# A nanobody against a Streptomyces SH3 domain-containing protein

The target was an SH3 domain-containing protein from Streptomyces, and the sequence used may represent just one domain. Its site combined strand residues, several of them tyrosines, with neighboring loops that carried a tryptophan and a mix of polar and nonpolar groups.

Target sequence: MSHKLARRAASVALSAGLLAGGSIALAAPASAVGSSACTSSKVYAHGHYANSAPARVANGQSLKFRAGPGKGYTAKGLLTPWTHFYATCSAKNYSWSYGKVTSGVHKGEWGWVYSWGTTLGLPG

The starting binder was a 116-residue nanobody: QVQLVESGGGLVRTGGSLRLSCAASGSISGELIFKWYRQAPGLQREWIATIPEEGPIYYASSVEGRFTGSRENEETVYLYLNNLEPEDTAVYYCEVFVPGLLRSYWGQGTQVTVSS

Computed backbone of the complex, before any changes:
């Protein structure tokens, strides 16, 4: 069963760069967000909806492993081609998948990948 | 309403090159993911390449190193076929997948024939 205990860690960040009074820089939510940011409990894999799916970073170039669903979220690292990823839910019309890296240097980490840079967007 | 038009197919000798193009027309908003396929007579359709709106282009191992995809703009992609062999003879198809609609559109195909 995919994790049900999504990280609910909402790091509240404010930008204090506007005024010099406070030194608190609360940035936009670029910290890791978990499955609570998913807009679908399903992933789109190989032309079908699924509750979860194994995937691999597709052949080509490395894929950014991000703290949230979108290019505006901080990259936590890079997943090299063929790195295994287990997707459990999605956001942004399935274009961003949340899941667990299951191989390579980021094995065991949860985060977000661009779905169409993985085998999720490929036939069978 | 979306139409895809492939072009650039033809007859070439072994070792030759072709450039295929795929142009989407009509009002298309949102993210577009282009994919190339081929189908030789009597065989199942084979995925060749995926050209996302951004980021790396992905290739099937059967064509990696010989075929190169590129994206000219939001609506047009190319597939450069180099060092062609008779086994590359097929009808080549373009698909555009629109994640916002979870819908794909297909072109009519363009014939590539590689002679000895």
């Amino acid at each position: 069963m995919s994790h049900k205990l999504a990280r609910r860690a909402a790091s509240v960040a404010l930008s204090a760069g506007l005024l010099a009074g406070g030194s608190i820089a609360l940035a936009a939510p670029a910290s890791a967000v978990g499955s609570s940011a998913c807009t679908s409990s399903k992933v789109y894999a190989h032309g079908h909806y699924a509750n979860s799916a194994p995937a691999r970073v597709a052949n080509g170039q490395s894929l950014k492993f991000r703290a949230g669903p979108g290019k505006g979220y901080t990259a936590k690292g890079l997943l090299t081609p063929w790195t295994h990823f287990y997707a459990t839910c999605s956001a942004k019309n399935y274009s961003w998948s949340y899941g667990k890296v299951t191989s390579g240097v980021h094995k065991g980490e949860w985060g977000w990948v661009y779905s169409w840079g993985t085998t999720l967007g490929l036939p069978g | 309403q979306v139409q895809l038009v492939e072009s650039g197919g033809g007859l070439v000798r072994t070792g030759g090159s072709l450039r295929l193009s795929c142009a989407a027309s009509g009002s298309i908003s949102g993210e577009l993911i282009f994919k190339w396929y081929r189908q030789a007579p009597g065989l199942q359709r084979e995925w060749i390449a995926t050209i996302p709106e951004e980021g790396p282009i992905y290739y099937a191992s059967s064509v990696e190193g010989r075929f190169t995809g590129s994206r000219e703009n939001e609506e047009t992609v190319y597939l450069y076929l180099n060092n062609l062999e008779p086994e590359d003879t097929a009808v080549y198809y373009c698909e555009v997948f629109v994640p916002g609609l979870l819908r794909s559109y297909w072109g009519q195909g363009t014939q590539v024939t590689v002679s000895s």

Numbering runs sequentially along each chain and follows no antibody scheme. Every structure and outcome here was computed, and none was measured. Each trial changed the template, meaning the best design up to that point, and was judged against it.

## CDR3 and CDR1

Trial 1 changed L to P at position 102 in CDR3, where the leucine lay against target Y44, Y49 and Y94. The variant ranked lower. It had no reliable pose, so the cause was uncertain, though proline's shorter reach and restricted backbone were both candidates.

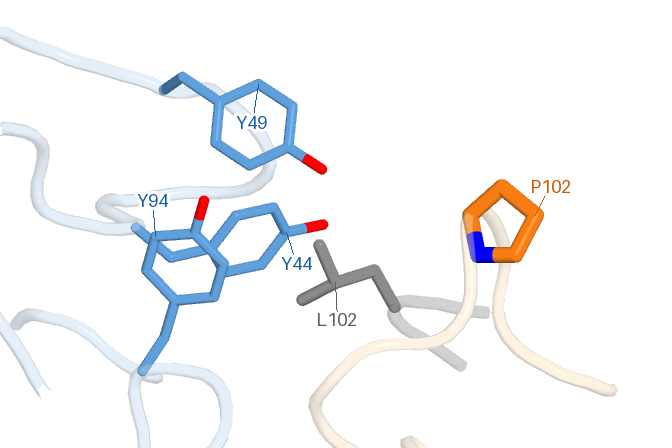
Binder L102P, overlaid on the earlier pose beside target Y44, Y49 and Y94, with the old side chain gray, the new one orange and target residues blue. Throughout, dashed lines are the polar contacts of just the one model drawn; the text goes by what most predictions agree on, which may be fewer bonds.

Trial 2 combined L to P at position 102 with P to D at position 56 in CDR2. The leucine had met the same tyrosines, and the proline had rested on target Q61. The pair came out behind in the prediction. Its placement was again uncertain, and the aspartate evidently did not rescue the CDR3 change.

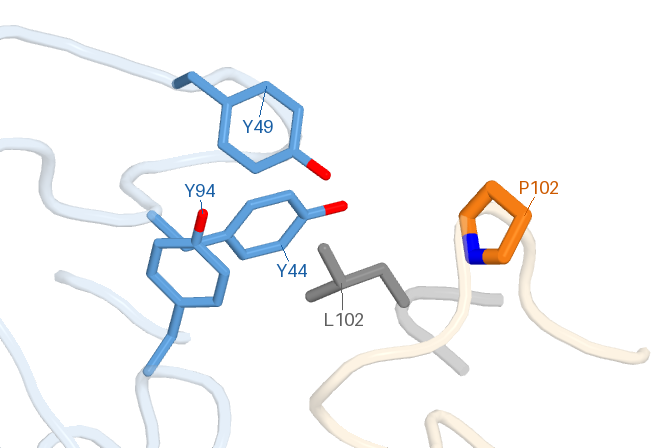
Binder L102P, overlaid on the earlier pose beside target Y44, Y49 and Y94.

Trial 3 made two changes, E to I at position 31 in CDR1 and G to R at position 100 in CDR3. The glutamate had hydrogen-bonded to target S95 and Y114 and packed against the latter, while the glycine only grazed target N93. This combination was expected to reduce affinity sharply and gave no dependable pose. Isoleucine cannot make those side-chain hydrogen bonds, a plausible cause, but the trial did not separate the two changes.

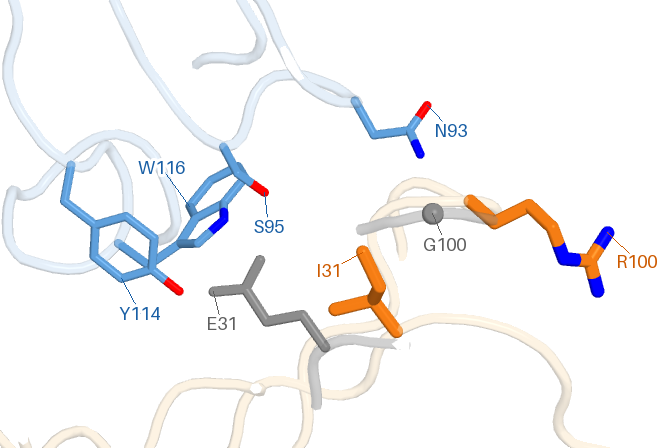
Binder E31I and G100R with target N93, S95, Y114 and W116.

In trial 4, the change was P to F at position 99, a CDR3 proline resting on target W116. It scored far below the template, which remained the starting design. No pose could be trusted, but the larger ring may have crowded the site, or the loop may have needed proline's rigidity.

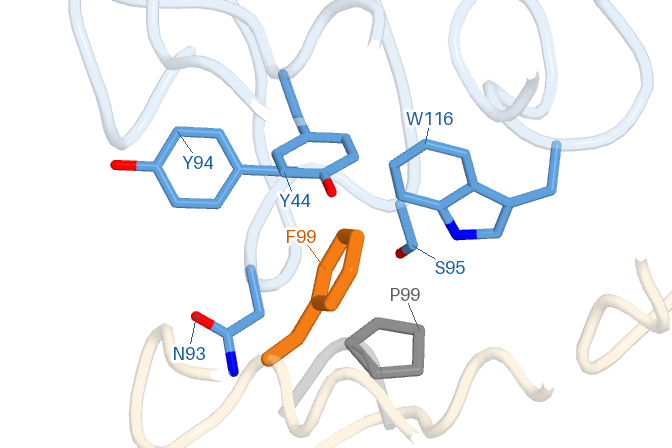
Binder P99F with target Y44, N93, Y94, S95 and W116.

## CDR2 beside target Q61

Trial 5 paired P to D at position 56 with I to P at position 57. The old proline sat against target Q61, and the isoleucine brushed target G60. Together they were computed to be favorable, and both entered the template.

The backbone of binder D56 now hydrogen-bonded to target Q61, while binder P57 made no persistent contact. Binder E54 gained packing on target Y114. Binder Y58 traded its contact with target G117 for one with Q61 and added a hydrogen bond to the backbone of target W116. Moving the proline along by one residue may have reshaped the loop, though neither change could be credited alone.

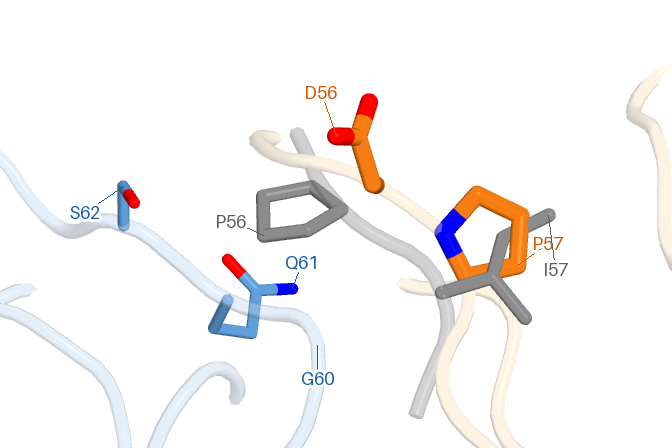
Binder P56D and I57P with target G60, Q61 and S62.

## Around target N93, S95 and K71

Trial 6 tested G to R at position 100 alone, where the glycine skimmed target N93. The variant ranked higher and became the template. The arginine touched that asparagine just as lightly, so the contacts did not explain the gain. The result did make the loss of binder E31 the likelier problem in trial 3.

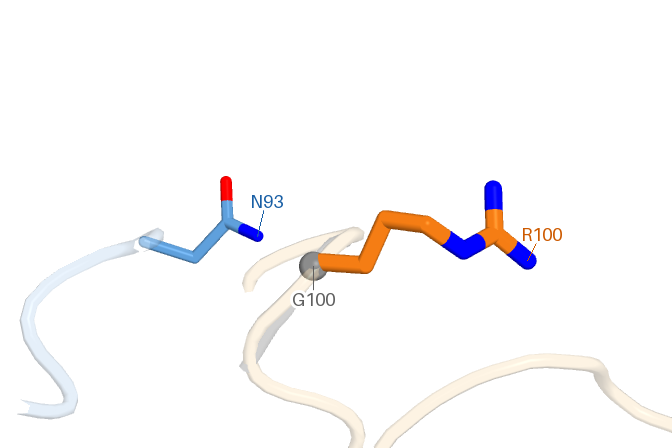
Binder G100R beside target N93.

Trial 7 changed E to D at position 31, shortening the side chain that hydrogen-bonded to target S95 and Y114. The change was computed to be strongly unfavorable. Aspartate kept the hydrogen bonds but lost the packing on target Y114. Glutamate's extra methylene probably supplied both a nonpolar contact and a more comfortable reach.

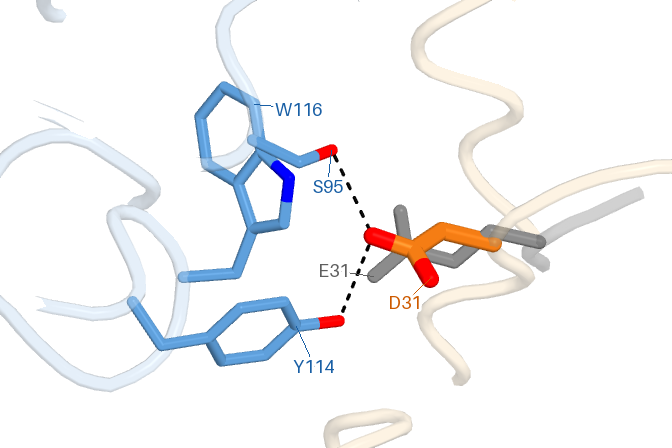
Binder E31D with target S95, Y114 and W116.

Next, trial 8 made the change R to Y at position 100, still at the fringe of target N93. It came out far behind in the prediction. Tyrosine made the same glancing contact, and binder Y58 even gained a hydrogen bond to the backbone of target T118. Nothing in these contacts accounted for the drop.

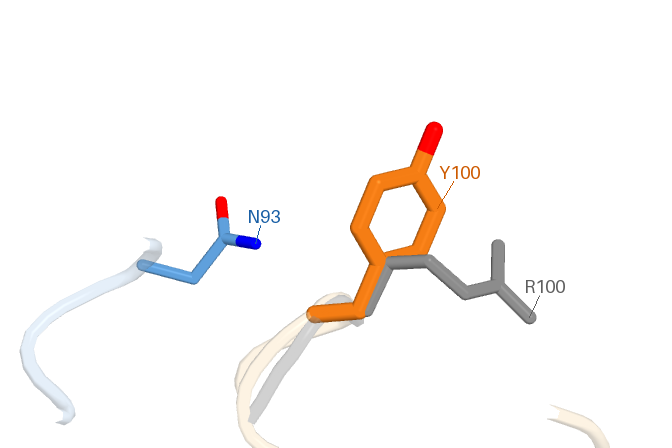
Binder R100Y beside target N93.

Trial 9 changed E to D at position 54 in CDR2, where the glutamate lay against target K71 and Y114. A large reduction in affinity was expected. The aspartate hardly reached the lysine and left the tyrosine altogether, suggesting that the same charge on a shorter arm was not enough.

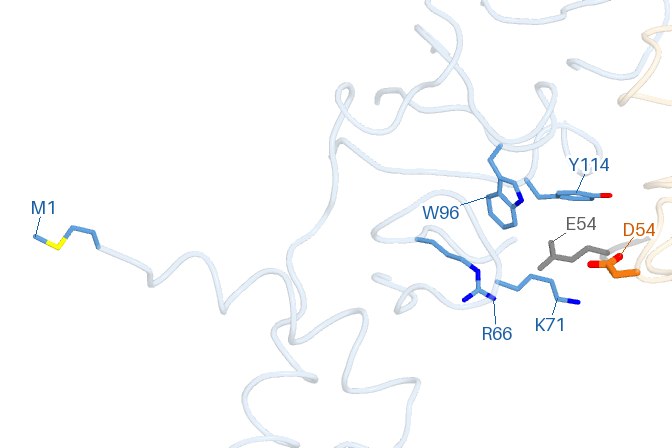
Binder E54D with target K71 and Y114, among others.

Trial 10 tried V in place of P at position 99, the residue lying on target W116. It ranked much lower. The valine's backbone hydrogen-bonded to target N93, and framework residue Y37 gained packing on target P123, but position 99 no longer packed on the tryptophan. With both a large and a small hydrophobic replacement faring badly, proline's particular shape seemed to matter.

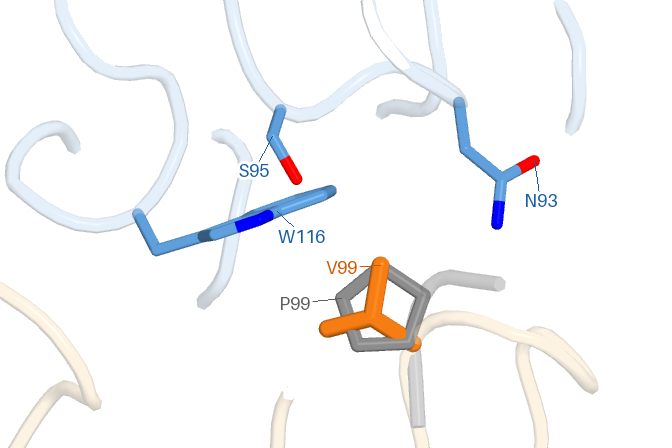
Binder P99V with target N93, S95 and W116.

## Target Y114 and W116

In trial 11, the change was P to L at position 52 in CDR2. In this template the proline made only light contact with target Q61, Y114 and W116. The leucine was expected to enhance affinity and was carried forward. It packed on both aromatic rings, although binder E54 lost its packing on target Y114. The longer nonpolar side chain probably filled space that proline had left open.

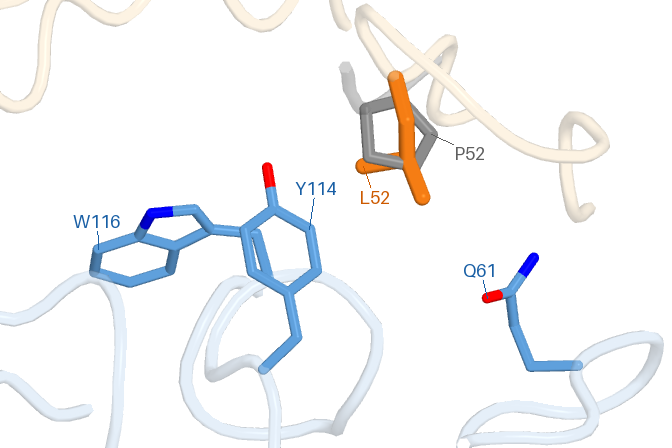
Binder P52L with target Q61, Y114 and W116.

Trial 12 combined L to D at position 52 with F to Y at position 97 in CDR3. The leucine had covered target Y114 and W116, and the phenylalanine had met target Y44 and W116. The variant scored far below the template and had no reliable pose. Burying a charge against aromatic rings would be costly, but the added hydroxyl could also have contributed.

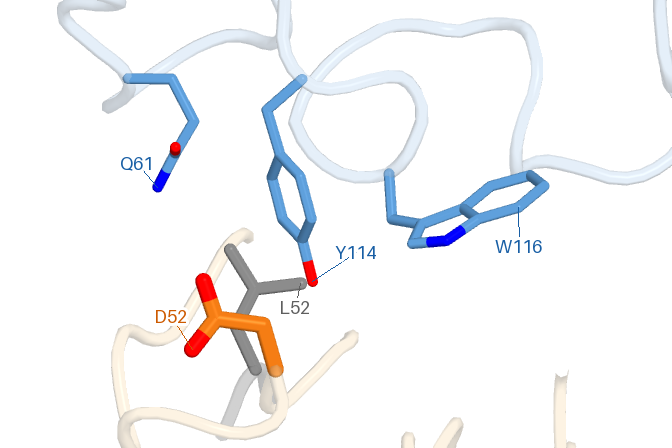
Binder L52D, overlaid on the earlier pose beside target Q61, Y114 and W116.

## The target loop from A58 to Q61

Trial 13 changed Y to R at binder position 58. This CDR2 tyrosine packed on target A58, Q61, G117 and L122 and hydrogen-bonded to the backbone of target W116. The arginine was computed to be highly unfavorable. It hydrogen-bonded to the backbones of target A58 and Q61 and lay against A58 and N59, while binder D56 gained packing on target Q61. Those contacts apparently could not replace the tyrosine's bridge to the target segment from W116 to L122.

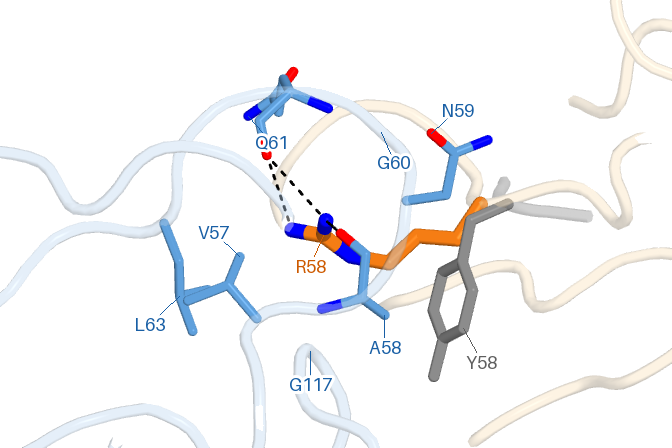
Binder Y58R with target A58, N59, Q61 and G117, among others.

Trial 14 removed that bridging side chain with Y to G at position 58. The variant ranked lower. Glycine only grazed target A58, N59 and G60. Framework residue W47 left target P123 and packed on target A58 and W82, perhaps offsetting some of the loss. Binder P99 gained a backbone hydrogen bond to target N93, while binder E31 lost its bond to target S95.

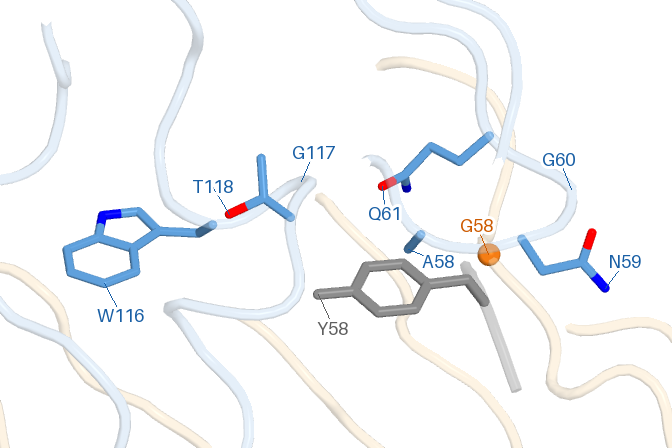
Binder Y58G with target A58, N59, G60 and W116, among others.

Trial 15 changed D to Q at position 56, whose backbone hydrogen-bonded to target Q61. The prediction put it far behind. Glutamine packed on that residue without the hydrogen bond, and binder Y58 and Y59 gained contacts with target N59. Meanwhile binder E31 lost its bond to target S95 and its packing on Y114, and binder W47 left target P123. The nanobody may have shifted toward one loop at the expense of the wider site.

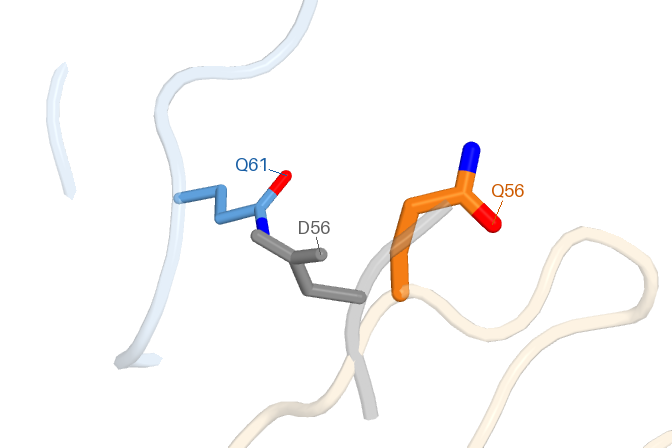
Binder D56Q beside target Q61.

Trial 16 made the change Y to W at binder position 58, enlarging the ring that spanned target A58, Q61, G117 and L122. It was expected to reduce affinity greatly. Tryptophan packed only on target A58 and lacked the hydrogen bond to the W116 backbone. CDR3 gained contacts with target N93 and W116, but binder E31 lost its bond to target S95. Since both bulky replacements fared worse than glycine, a poorly fitting side chain may have cost more than an empty space.

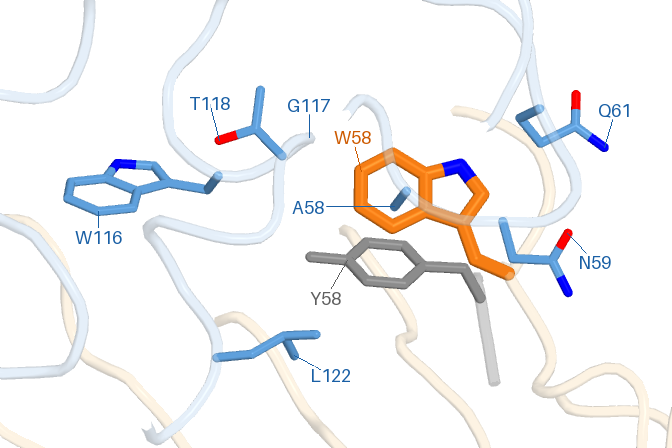
Binder Y58W with target A58, Q61, W116 and L122, among others.

## The target's tyrosine cluster

Trial 17 returned to L to P at position 102, where the leucine still lay against target Y44, Y49 and Y94. This time it scored above the template and was kept. Proline packed on the same tyrosines, and binder R100 now packed on target N93. Proline rings often sit well against aromatic faces, and the changes adopted since the first two trials may have let CDR3 accommodate this one. Which of them mattered was not isolated.

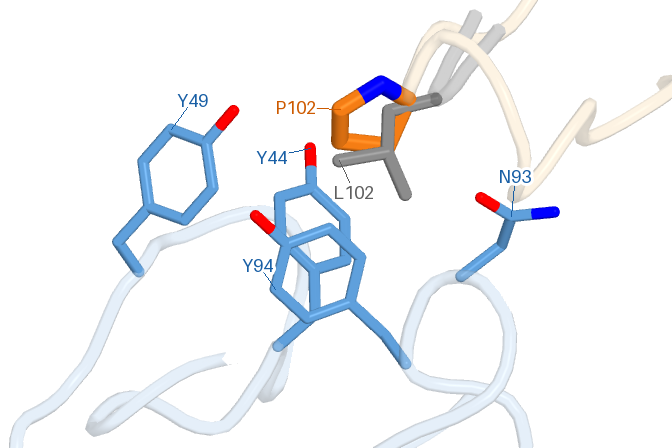
Binder L102P with target Y44, Y49, N93 and Y94.

## The whole interface

The design from trial 17 was the best overall, carrying P52L, P56D, I57P, G100R and L102P. It ranked far above the start and had a confidently predicted interface.

Final sequence: QVQLVESGGGLVRTGGSLRLSCAASGSISGELIFKWYRQAPGLQREWIATILEEGDPYYASSVEGRFTGSRENEETVYLYLNNLEPEDTAVYYCEVFVPRLPRSYWGQGTQVTVSS

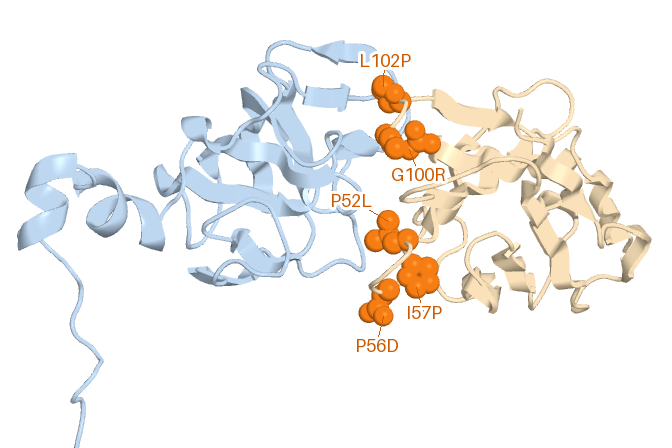
The final complex, with the target pale blue, the binder pale orange and the side chains that differ from the start shown as orange spheres.

The predictions favored nonpolar cover for the target's aromatic residues. Binder I33, L52, F97 and P99 surrounded target W116, with leucine preferred at position 52 and proline at 99. Binder P102 suited the tyrosine cluster, but only in the later template.

The polar contacts called for the right reach and shape. Glutamate was favored at binder position 31, facing target S95 and Y114, and at 54, where it formed a salt bridge with target K71. Tyrosine was favored at binder position 58, bridging target loops and hydrogen-bonding to the W116 backbone. The D56 and P57 pair was preferred in CDR2, as was arginine at position 100, for reasons that stayed unclear. Binder K35, Y37, W47 and E64 also contacted the target but were never varied.

The predictions argued against shortening the glutamates at positions 31 and 54, replacing P99 or Y58, and putting glutamine at 56 or tyrosine at 100. New contacts generally did not compensate when established ones were lost.